Designing a nanobody against a cupin domain protein

The target is a cupin domain protein from the Bacteroidota/Chlorobiota group: MDTIQEKILPKLLLLDKKDQHKVLRVTGEAGMSMPEHISTKEAVVIIQEGEATFEIDHKNYNLKKDDVFIIPAGAKHKLDIQSNFQAVVIMDIDSQIEFIN

The starting nanobody, numbered sequentially along its chain: EVQLVESGGGLVQPGGSLRLSCAASGRTVDELNMAWYRQAPGKGRELVAGINYIDIIGYADSVKGRFTISRDNAKNTLYLQMNSLRPEDTAVYYCVASEEYDENTIYLPLIRYDYWGQGTLVTVSS

Folding the sequences together gives this model.
């Protein structure tokens, strides 16, 4: 009995996967949140639309269209979407995403 | 059609280790949502560990820090490394897979797995 939480979570889609990298798209609407997680290797994030607050290692960053940043390997982070949001995430092919809790 | 064959179960003492293997055919393991479920006597099936097609990994609270899920694409095999085993880990362990890539596949307990292996028994006992 936990289905309500499915609708408040952003979606991840695989855009492309090659020998060295995989590229994901994150999409979501205002009010959605991605729970705290890590990636085992660095992740490059490119904001394509909208705005979101990223908490990375206990610091908040308000990021919007055209912002680019790198999430360090193992850094705990979460995402709170402020407006209709789309980002591209570029990761090493061997990188894994692990949700905390 | 995806086929899954588990191996590596057996009898082990508390504190011991086992590695379960799941050989897949029909599709490559990095294209599948895959997981390990277990069923102890008299209990329902429970998710132990999962890895989806975009490498989101999750573990049941009862096994975090002790179990590690991994894939070997060259051998087309899914693994479950089980360390620090306890009597309550005694169960039949099933390898499972799904080919579906719907928008909720990041939420590992919500994935519906269509393909199930026959299971491998793990007994943890002195």
């Amino acid at each position: 009995m936990d289905t309500i939480q499915e609708k408040i979570l952003p979606k991840l889609l695989l855009l492309d996967k090659k020998d060295q990298h995989k590229v994901l798209r994150v999409t979501g609407e205002a009010g959605m949140s991605m729970p705290e997680h890590i990636s085992t290797k660095e992740a490059v994030v490119i904001i394509q639309e909208g705005e979101a607050t990223f908490e990375i290692d206990h610091k908040n960053y308000n990021l919007k269209k055209d912002d680019v940043f790198i999430i360090p390997a193992g850094a705990k982070h979460k995402l709170d979407i402020q407006s209709n949001f789309q980002a591209v995430v570029i990761m090493d092919i061997d990188s894994q995403i692990e949700f905390i809790n | 059609e995806v086929q899954l064959v588990e191996s590596g179960g057996g009898l082990v003492q508390p504190g011991g280790s086992l590695r379960l293997s799941c050989a897949a055919s029909g599709r490559t393991v990095d294209e599948l949502n895959m997981a390990w479920y277990r069923q102890a006597p008299g209990k329902g099936r429970e998710l132990v560990a999962g890895i989806n097609y975009i490498d989101i990994i999750g573990y049941a609270d009862s096994v975090k820090g002790r179990f590690t899920i991994s894939r070997d694409n060259a051998k087309n095999t899914l693994y479950l490394q089980m360390n620090s085993l306890r009597p309550e880990d005694t169960a039949v362990y099933y390898c499972v897979a799904s080919e579906e890539y719907d928008e909720n596949t990041i939420y590992l307990p919500l994935i519906r797995y269509d393909y199930w292996g026959q299971g491998t028994l793990v007994t943890v006992s002195s």

Every structure and binding outcome described here is computed rather than measured.

1. Binder residue N104, in CDR3, has no stable contact with the target. Should N104->G be avoided? Prediction: Not necessarily; it is neutral for modelled binding. Glycine finds no lasting partner either, although binder I57 gains a contact with target E98. The asparagine side chain seems to contribute little. The starting sequence remains the parent, the best design so far, on which the next mutant is built.

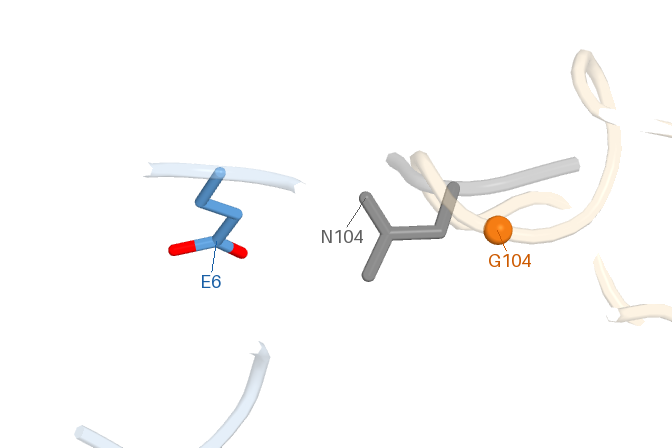
N104->G near target E6, with the old side chain in gray, the new residue in orange and the target's residues in blue. Each close-up shows one of several predicted models, with close polar atoms joined by dashes; the text counts only contacts that most of the models share.

2. Binder Y53 rests against target L14, and binder Y107 against target L9. Binder D55 forms a salt bridge with target K22, touches Q96 and pairs its backbone with that of I97. How does Y53->I + D55->W + Y107->G look for binding? Prediction: Poor; computed binding deteriorates. The mutant cannot be placed reliably on the target, so its contacts are unknown. Removing aromatic rings while swapping a charge partner for a bulky tryptophan is plausibly costly, but no single substitution can be blamed. The parent stays.

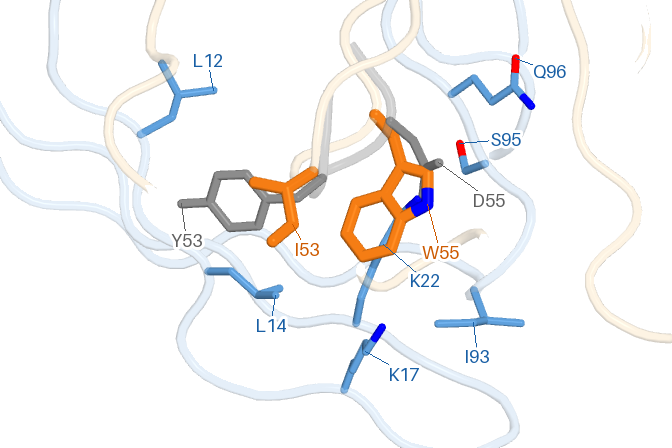
D55->W and Y53->I, with target residues including L14, K22 and Q96.

3. In CDR1, binder D30 holds target K17 through a salt bridge and a hydrogen bond from its own backbone. In CDR2, Y53 touches target L14, and I56 lies against target I97 and F99. Does D30->S + Y53->D + I56->V make the nanobody bind better? Prediction: No, expected binding stays about the same. S30 keeps the hydrogen bond without the salt bridge, D53 leaves L14 and bonds to K17 through its backbone, and V56 retains the isoleucine's partners. The set is not kept, though a neutral total can conceal opposing effects.

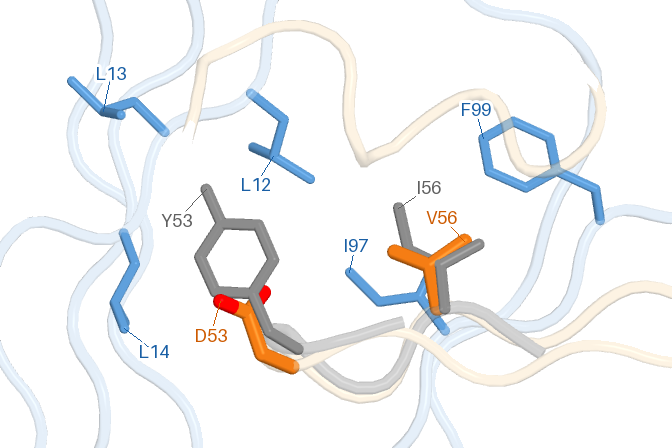
I56->V and Y53->D, with target L12, L13, L14, I97 and F99.

4. Binder I56 sits against the hydrophobic strand residues I97 and F99 of the target. Should I56->V on its own be avoided? Prediction: No, it boosts modelled binding, and this mutant becomes the parent. Valine touches the same residues, while binder I57 gains target E98 and binder D30 loses its backbone hydrogen bond to target K17. Valine is still beta-branched and suited to a strand, and being a carbon smaller may let CDR2 settle more snugly. The result also suggests that the other substitutions in mutant 3 together cancel a benefit.

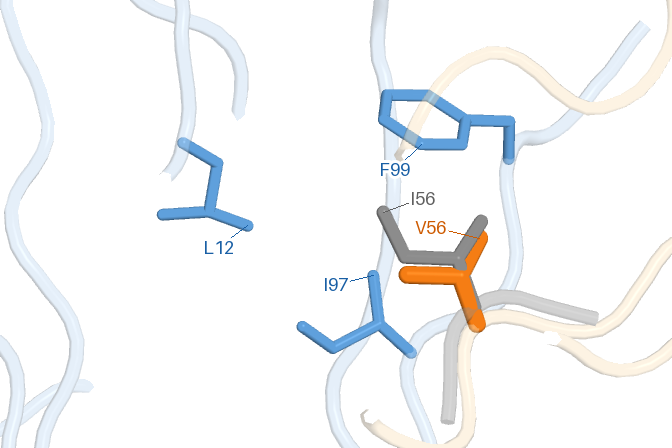
I56->V, with target L12, I97 and F99.

5. Binder E103, in CDR3, lies along target K11 and L13. How does E103->D look for binding? Prediction: Unremarkable, with computed binding unchanged. The shorter aspartate still touches K11 but no longer reaches L13. That contact appears dispensable, at least with an acidic side chain remaining beside the lysine. The parent keeps E103.

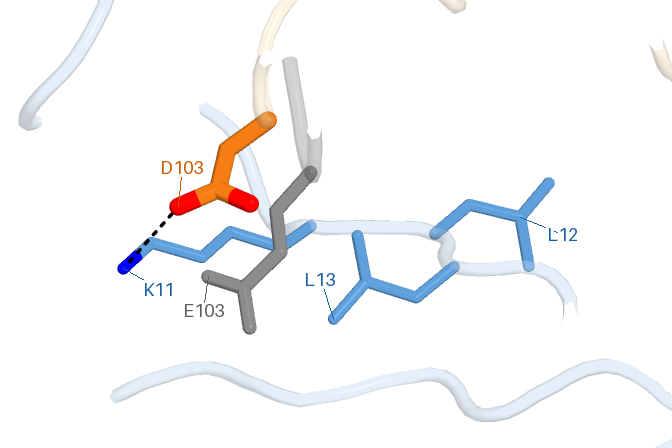
E103->D, with target K11, L12 and L13.

6. In the parent carrying V56, binder N104 just grazes target K11. Does N104->G improve binding in this setting? Prediction: No, modelled binding is much the same. Glycine has no persistent target contact, and losing so faint a touch seems to cost nothing. Nor does glycine's extra backbone freedom bring any apparent advantage, so N104 stays.

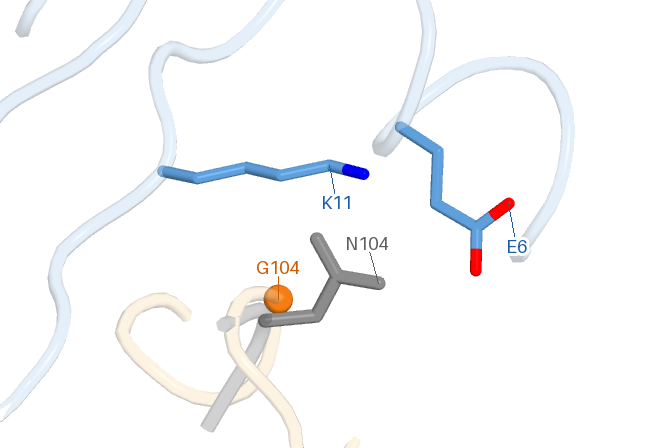
N104->G, with target E6 and K11.

7. Binder I57 leans on target Q96 and E98 while its backbone hydrogen bonds to that of I97. Should I57->H be avoided? Prediction: Yes, expected binding drops. Histidine preserves all these contacts and even adds a hydrogen bond to Q96, so the contacts do not explain the loss. One possibility is that beta-branched isoleucine better supports the extended backbone needed for pairing with the target strand. I57 is retained.

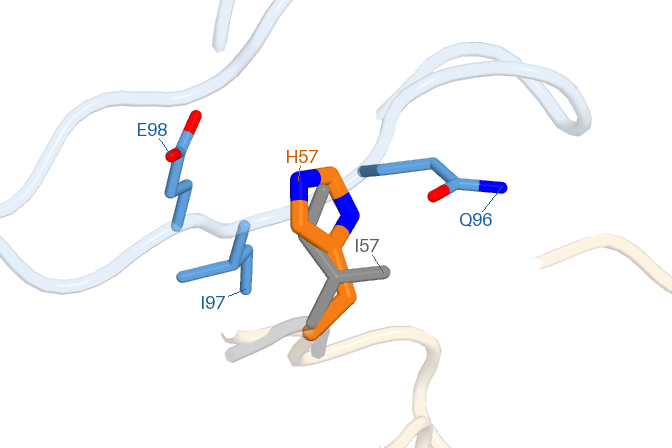
I57->H, with target Q96, I97 and E98.

8. Binder Y107, in CDR3, now touches both L9 and F99 of the target. How does Y107->L look for binding? Prediction: Neutral, with little change in computed binding. Leucine keeps L9 and gives up F99, while binder D30 regains its backbone hydrogen bond to target K17. The aromatic ring appears unnecessary here, but a smaller hydrophobic side chain offers no gain, and the parent is unchanged.

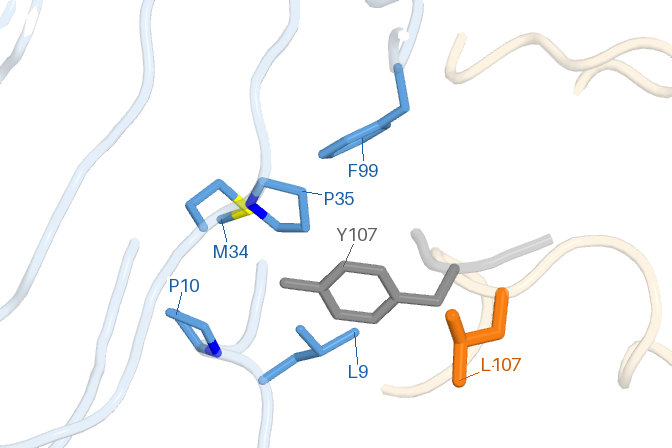
Y107->L, with target L9, P10, M34, P35 and F99.

9. Binder D55 pairs its charge with target K22, rests against Q96 and bonds backbone to backbone with I97. Does D55->Y make the nanobody bind better? Prediction: No, it is expected to bind worse. Of these contacts, tyrosine keeps only the backbone bond, and binder I57 also loses target E98. The site probably needs a compact, negatively charged partner for K22, which would also fit the result for mutant 2, where tryptophan occupies it. D55 stays.

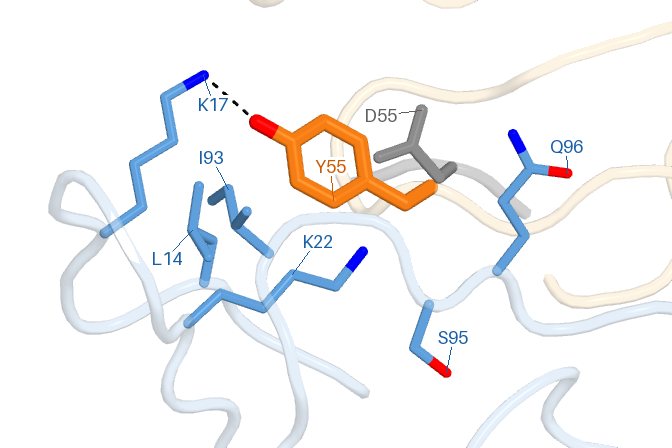
D55->Y, with target residues including K22, I93, S95 and Q96.

10. Binder N104 makes only glancing contact with target K11. Should N104->Q be avoided? Prediction: Not necessarily; modelled binding holds level. Glutamine carries the same amide on a longer arm, yet it too merely brushes K11. Since neither removing nor lengthening the side chain matters much, this position probably lies at the fringe of the interface. The substitution is not carried forward.

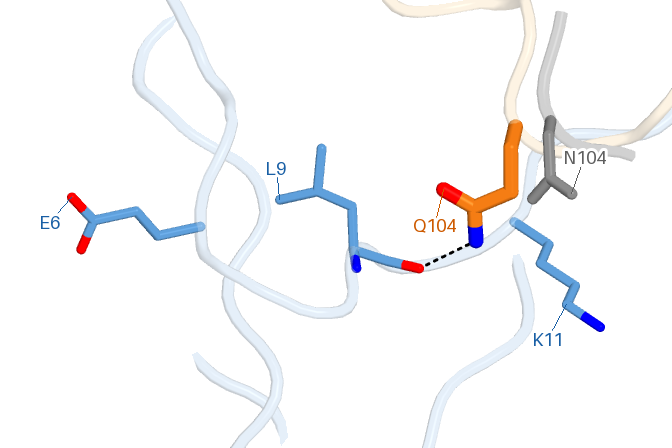
N104->Q, with target E6, L9 and K11.

11. Binder I54, in CDR2, nestles among target L12, L14 and L24. How does I54->L look for binding? Prediction: Poor; computed binding weakens. Leucine still meets L12 and L14 but loses L24. The isomers have the same size and similar hydrophobicity, so the likely cause is shape: isoleucine's branching seems to fill this leucine patch more completely. The parent keeps I54.

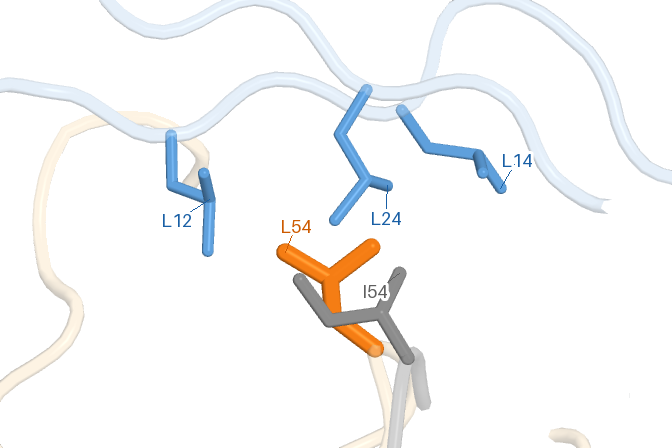
I54->L, with target L12, L14 and L24.

12. Binder Y107 lies against the hydrophobic target residues L9 and F99. Does Y107->D make the nanobody bind better? Prediction: Yes, modelled binding goes up, and this mutant becomes the parent. Aspartate takes different partners in the target's N-terminal loop, touching T3 and I4 and hydrogen bonding to T3 and to the backbone of I4 and Q5. A short carboxylate is well suited to accepting hydrogen bonds from a threonine hydroxyl and exposed backbone amides. Leucine's side chain cannot do this, which may explain why it brings no gain at the same position.

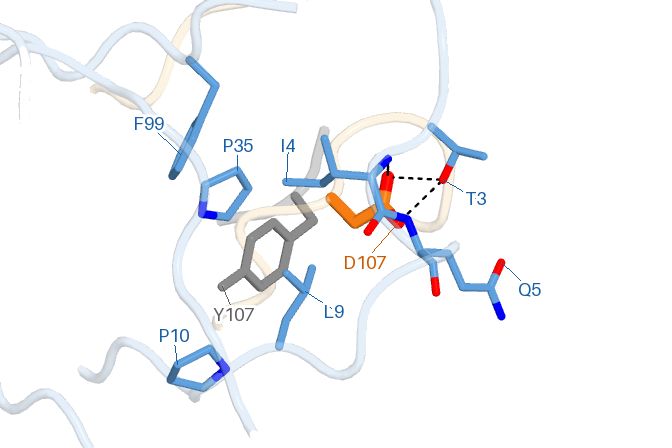
Y107->D, with target residues including T3, I4, Q5, L9 and F99.

13. Binder Y53 covers target L14, part of the patch that binder I54 also uses. Should Y53->D on its own be avoided? Prediction: Yes, expected binding falls. Aspartate loses L14 and only skims target K17. A faint approach to a lysine apparently cannot replace a ring lying over a hydrophobic side chain. This may also be what offsets V56 in mutant 3, although the parent differs there. Y53 is retained.

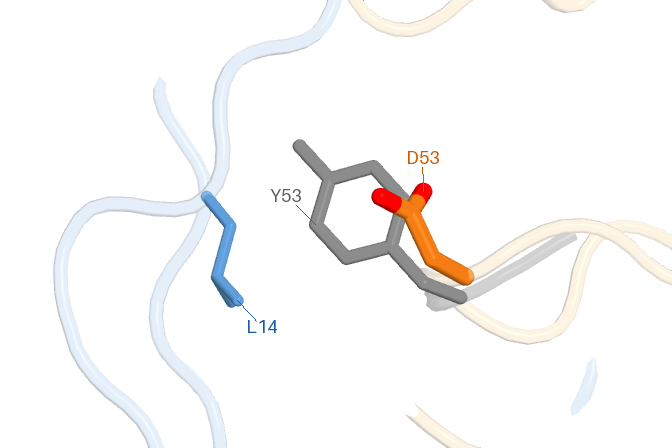
Y53->D, with target L14.

14. In the current parent, binder D30 hydrogen bonds through its backbone to target K17, while E31 in CDR1 and Y101 in CDR3 have no stable target contacts. How does D30->S + E31->D + Y101->T look for binding? Prediction: Promising; computed binding improves, and all three substitutions pass into the parent. S30 keeps the backbone bond, D31 forms a salt bridge with K17, and T101 has no lasting partner. Binder I106 loses its contact with target F99. The new charge pair is a plausible source of the gain, but the substitutions arrive together and none can be credited alone.

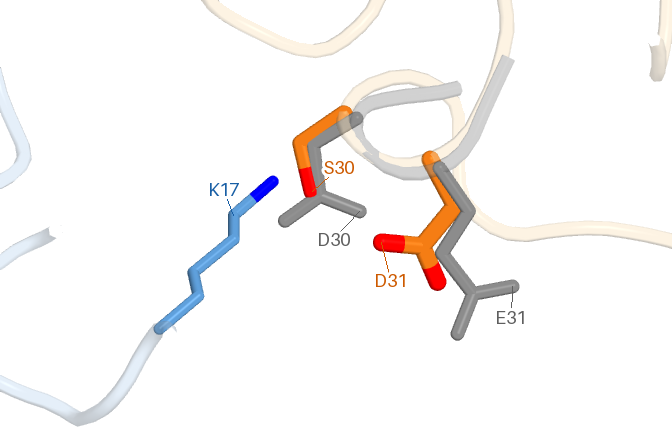
D30->S and E31->D, with target K17.

15. Binder T105, in CDR3, has no persistent contact with the target. Does T105->Y make the nanobody bind better? Prediction: No, it is expected to bind worse. Tyrosine only grazes target L12, and binder I106 gains target L9. These contacts do not account for the decline; perhaps the large ring disturbs a loop shape that threonine supports. T105 stays.

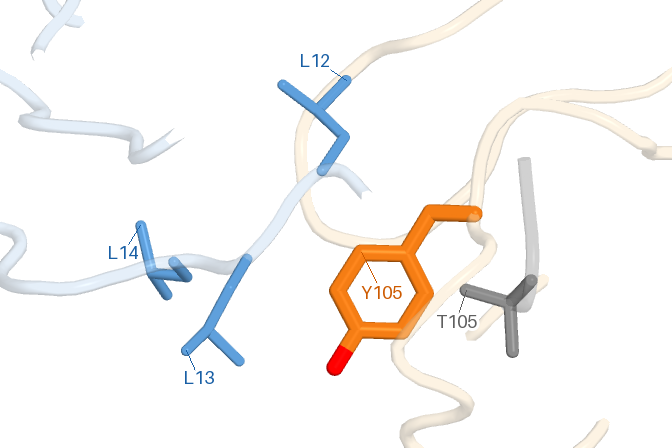
T105->Y, with target L12, L13 and L14.

16. Binder T28 and L32, in CDR1, lack stable target contacts, and G58, in CDR2, lightly brushes target M1. Should T28->A + L32->I + G58->N be avoided? Prediction: Yes, modelled binding drops. A28 and I32 remain without partners, and N58 just reaches target F99. The nanobody shifts on the target, with binder I106 picking up target L9 and F99. A side chain at position 58 or altered packing within CDR1 might cause the shift, but their effects cannot be separated. The parent stands.

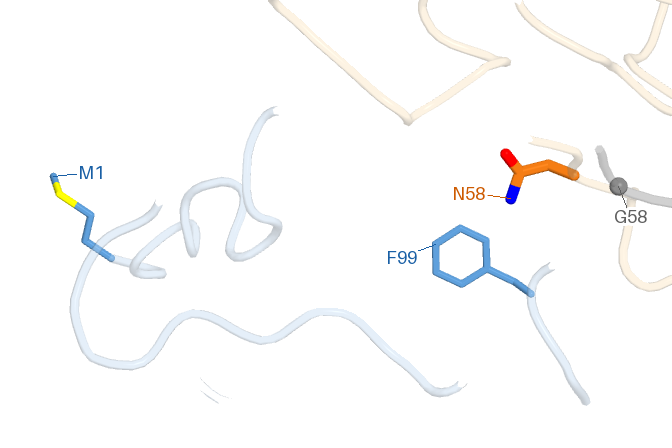
G58->N, with target M1 and F99.

The best design overall is mutant 14, which carries D30->S + E31->D + I56->V + Y101->T + Y107->D. It is predicted to bind far better than the starting nanobody, with moderate confidence in the modelled interface.

Its sequence: EVQLVESGGGLVQPGGSLRLSCAASGRTVSDLNMAWYRQAPGKGRELVAGINYIDVIGYADSVKGRFTISRDNAKNTLYLQMNSLRPEDTAVYYCVASEETDENTIDLPLIRYDYWGQGTLVTVSS

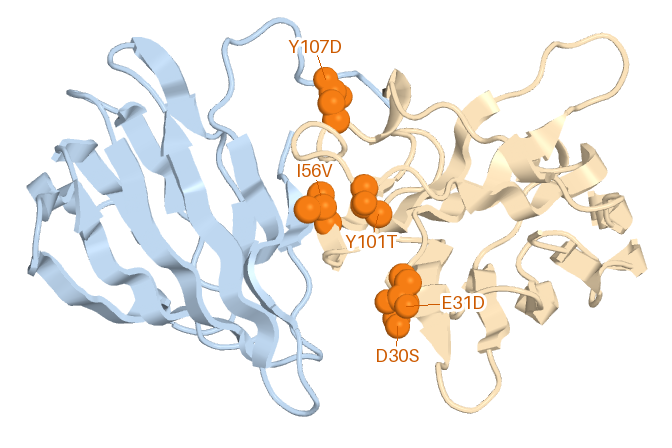
The whole final complex, with the target in pale blue, the binder in pale orange and the side chains that differ from the start as orange spheres.

For this target, the predictions favor a binder whose CDR2 runs alongside the strand at target I97 and covers the neighboring leucine patch. That means tyrosine at binder position 53 over target L14, isoleucine at 54 among target L12, L14 and L24, and aspartate at 55 facing target K22. Beta-branched residues follow: a compact valine at 56 against target I97 and F99, and isoleucine at 57 beside target Q96 and E98.

Around this core, the predictions favor well-placed acidic side chains. Aspartate at binder position 107 engages target T3, I4 and Q5, and either acid serves at 103 beside target K11. Binder S30 and D31 meet target K17, though they are supported only as a set with T101. Binder position 104 tolerates both glycine and glutamine.

The predictions argue against aspartate at binder position 53, leucine at 54, large aromatic residues at 55, histidine at 57, tyrosine at 105 and the combination T28->A + L32->I + G58->N. They favor a close hydrophobic fit at the center, with short polar side chains where the target offers a lysine or exposed backbone.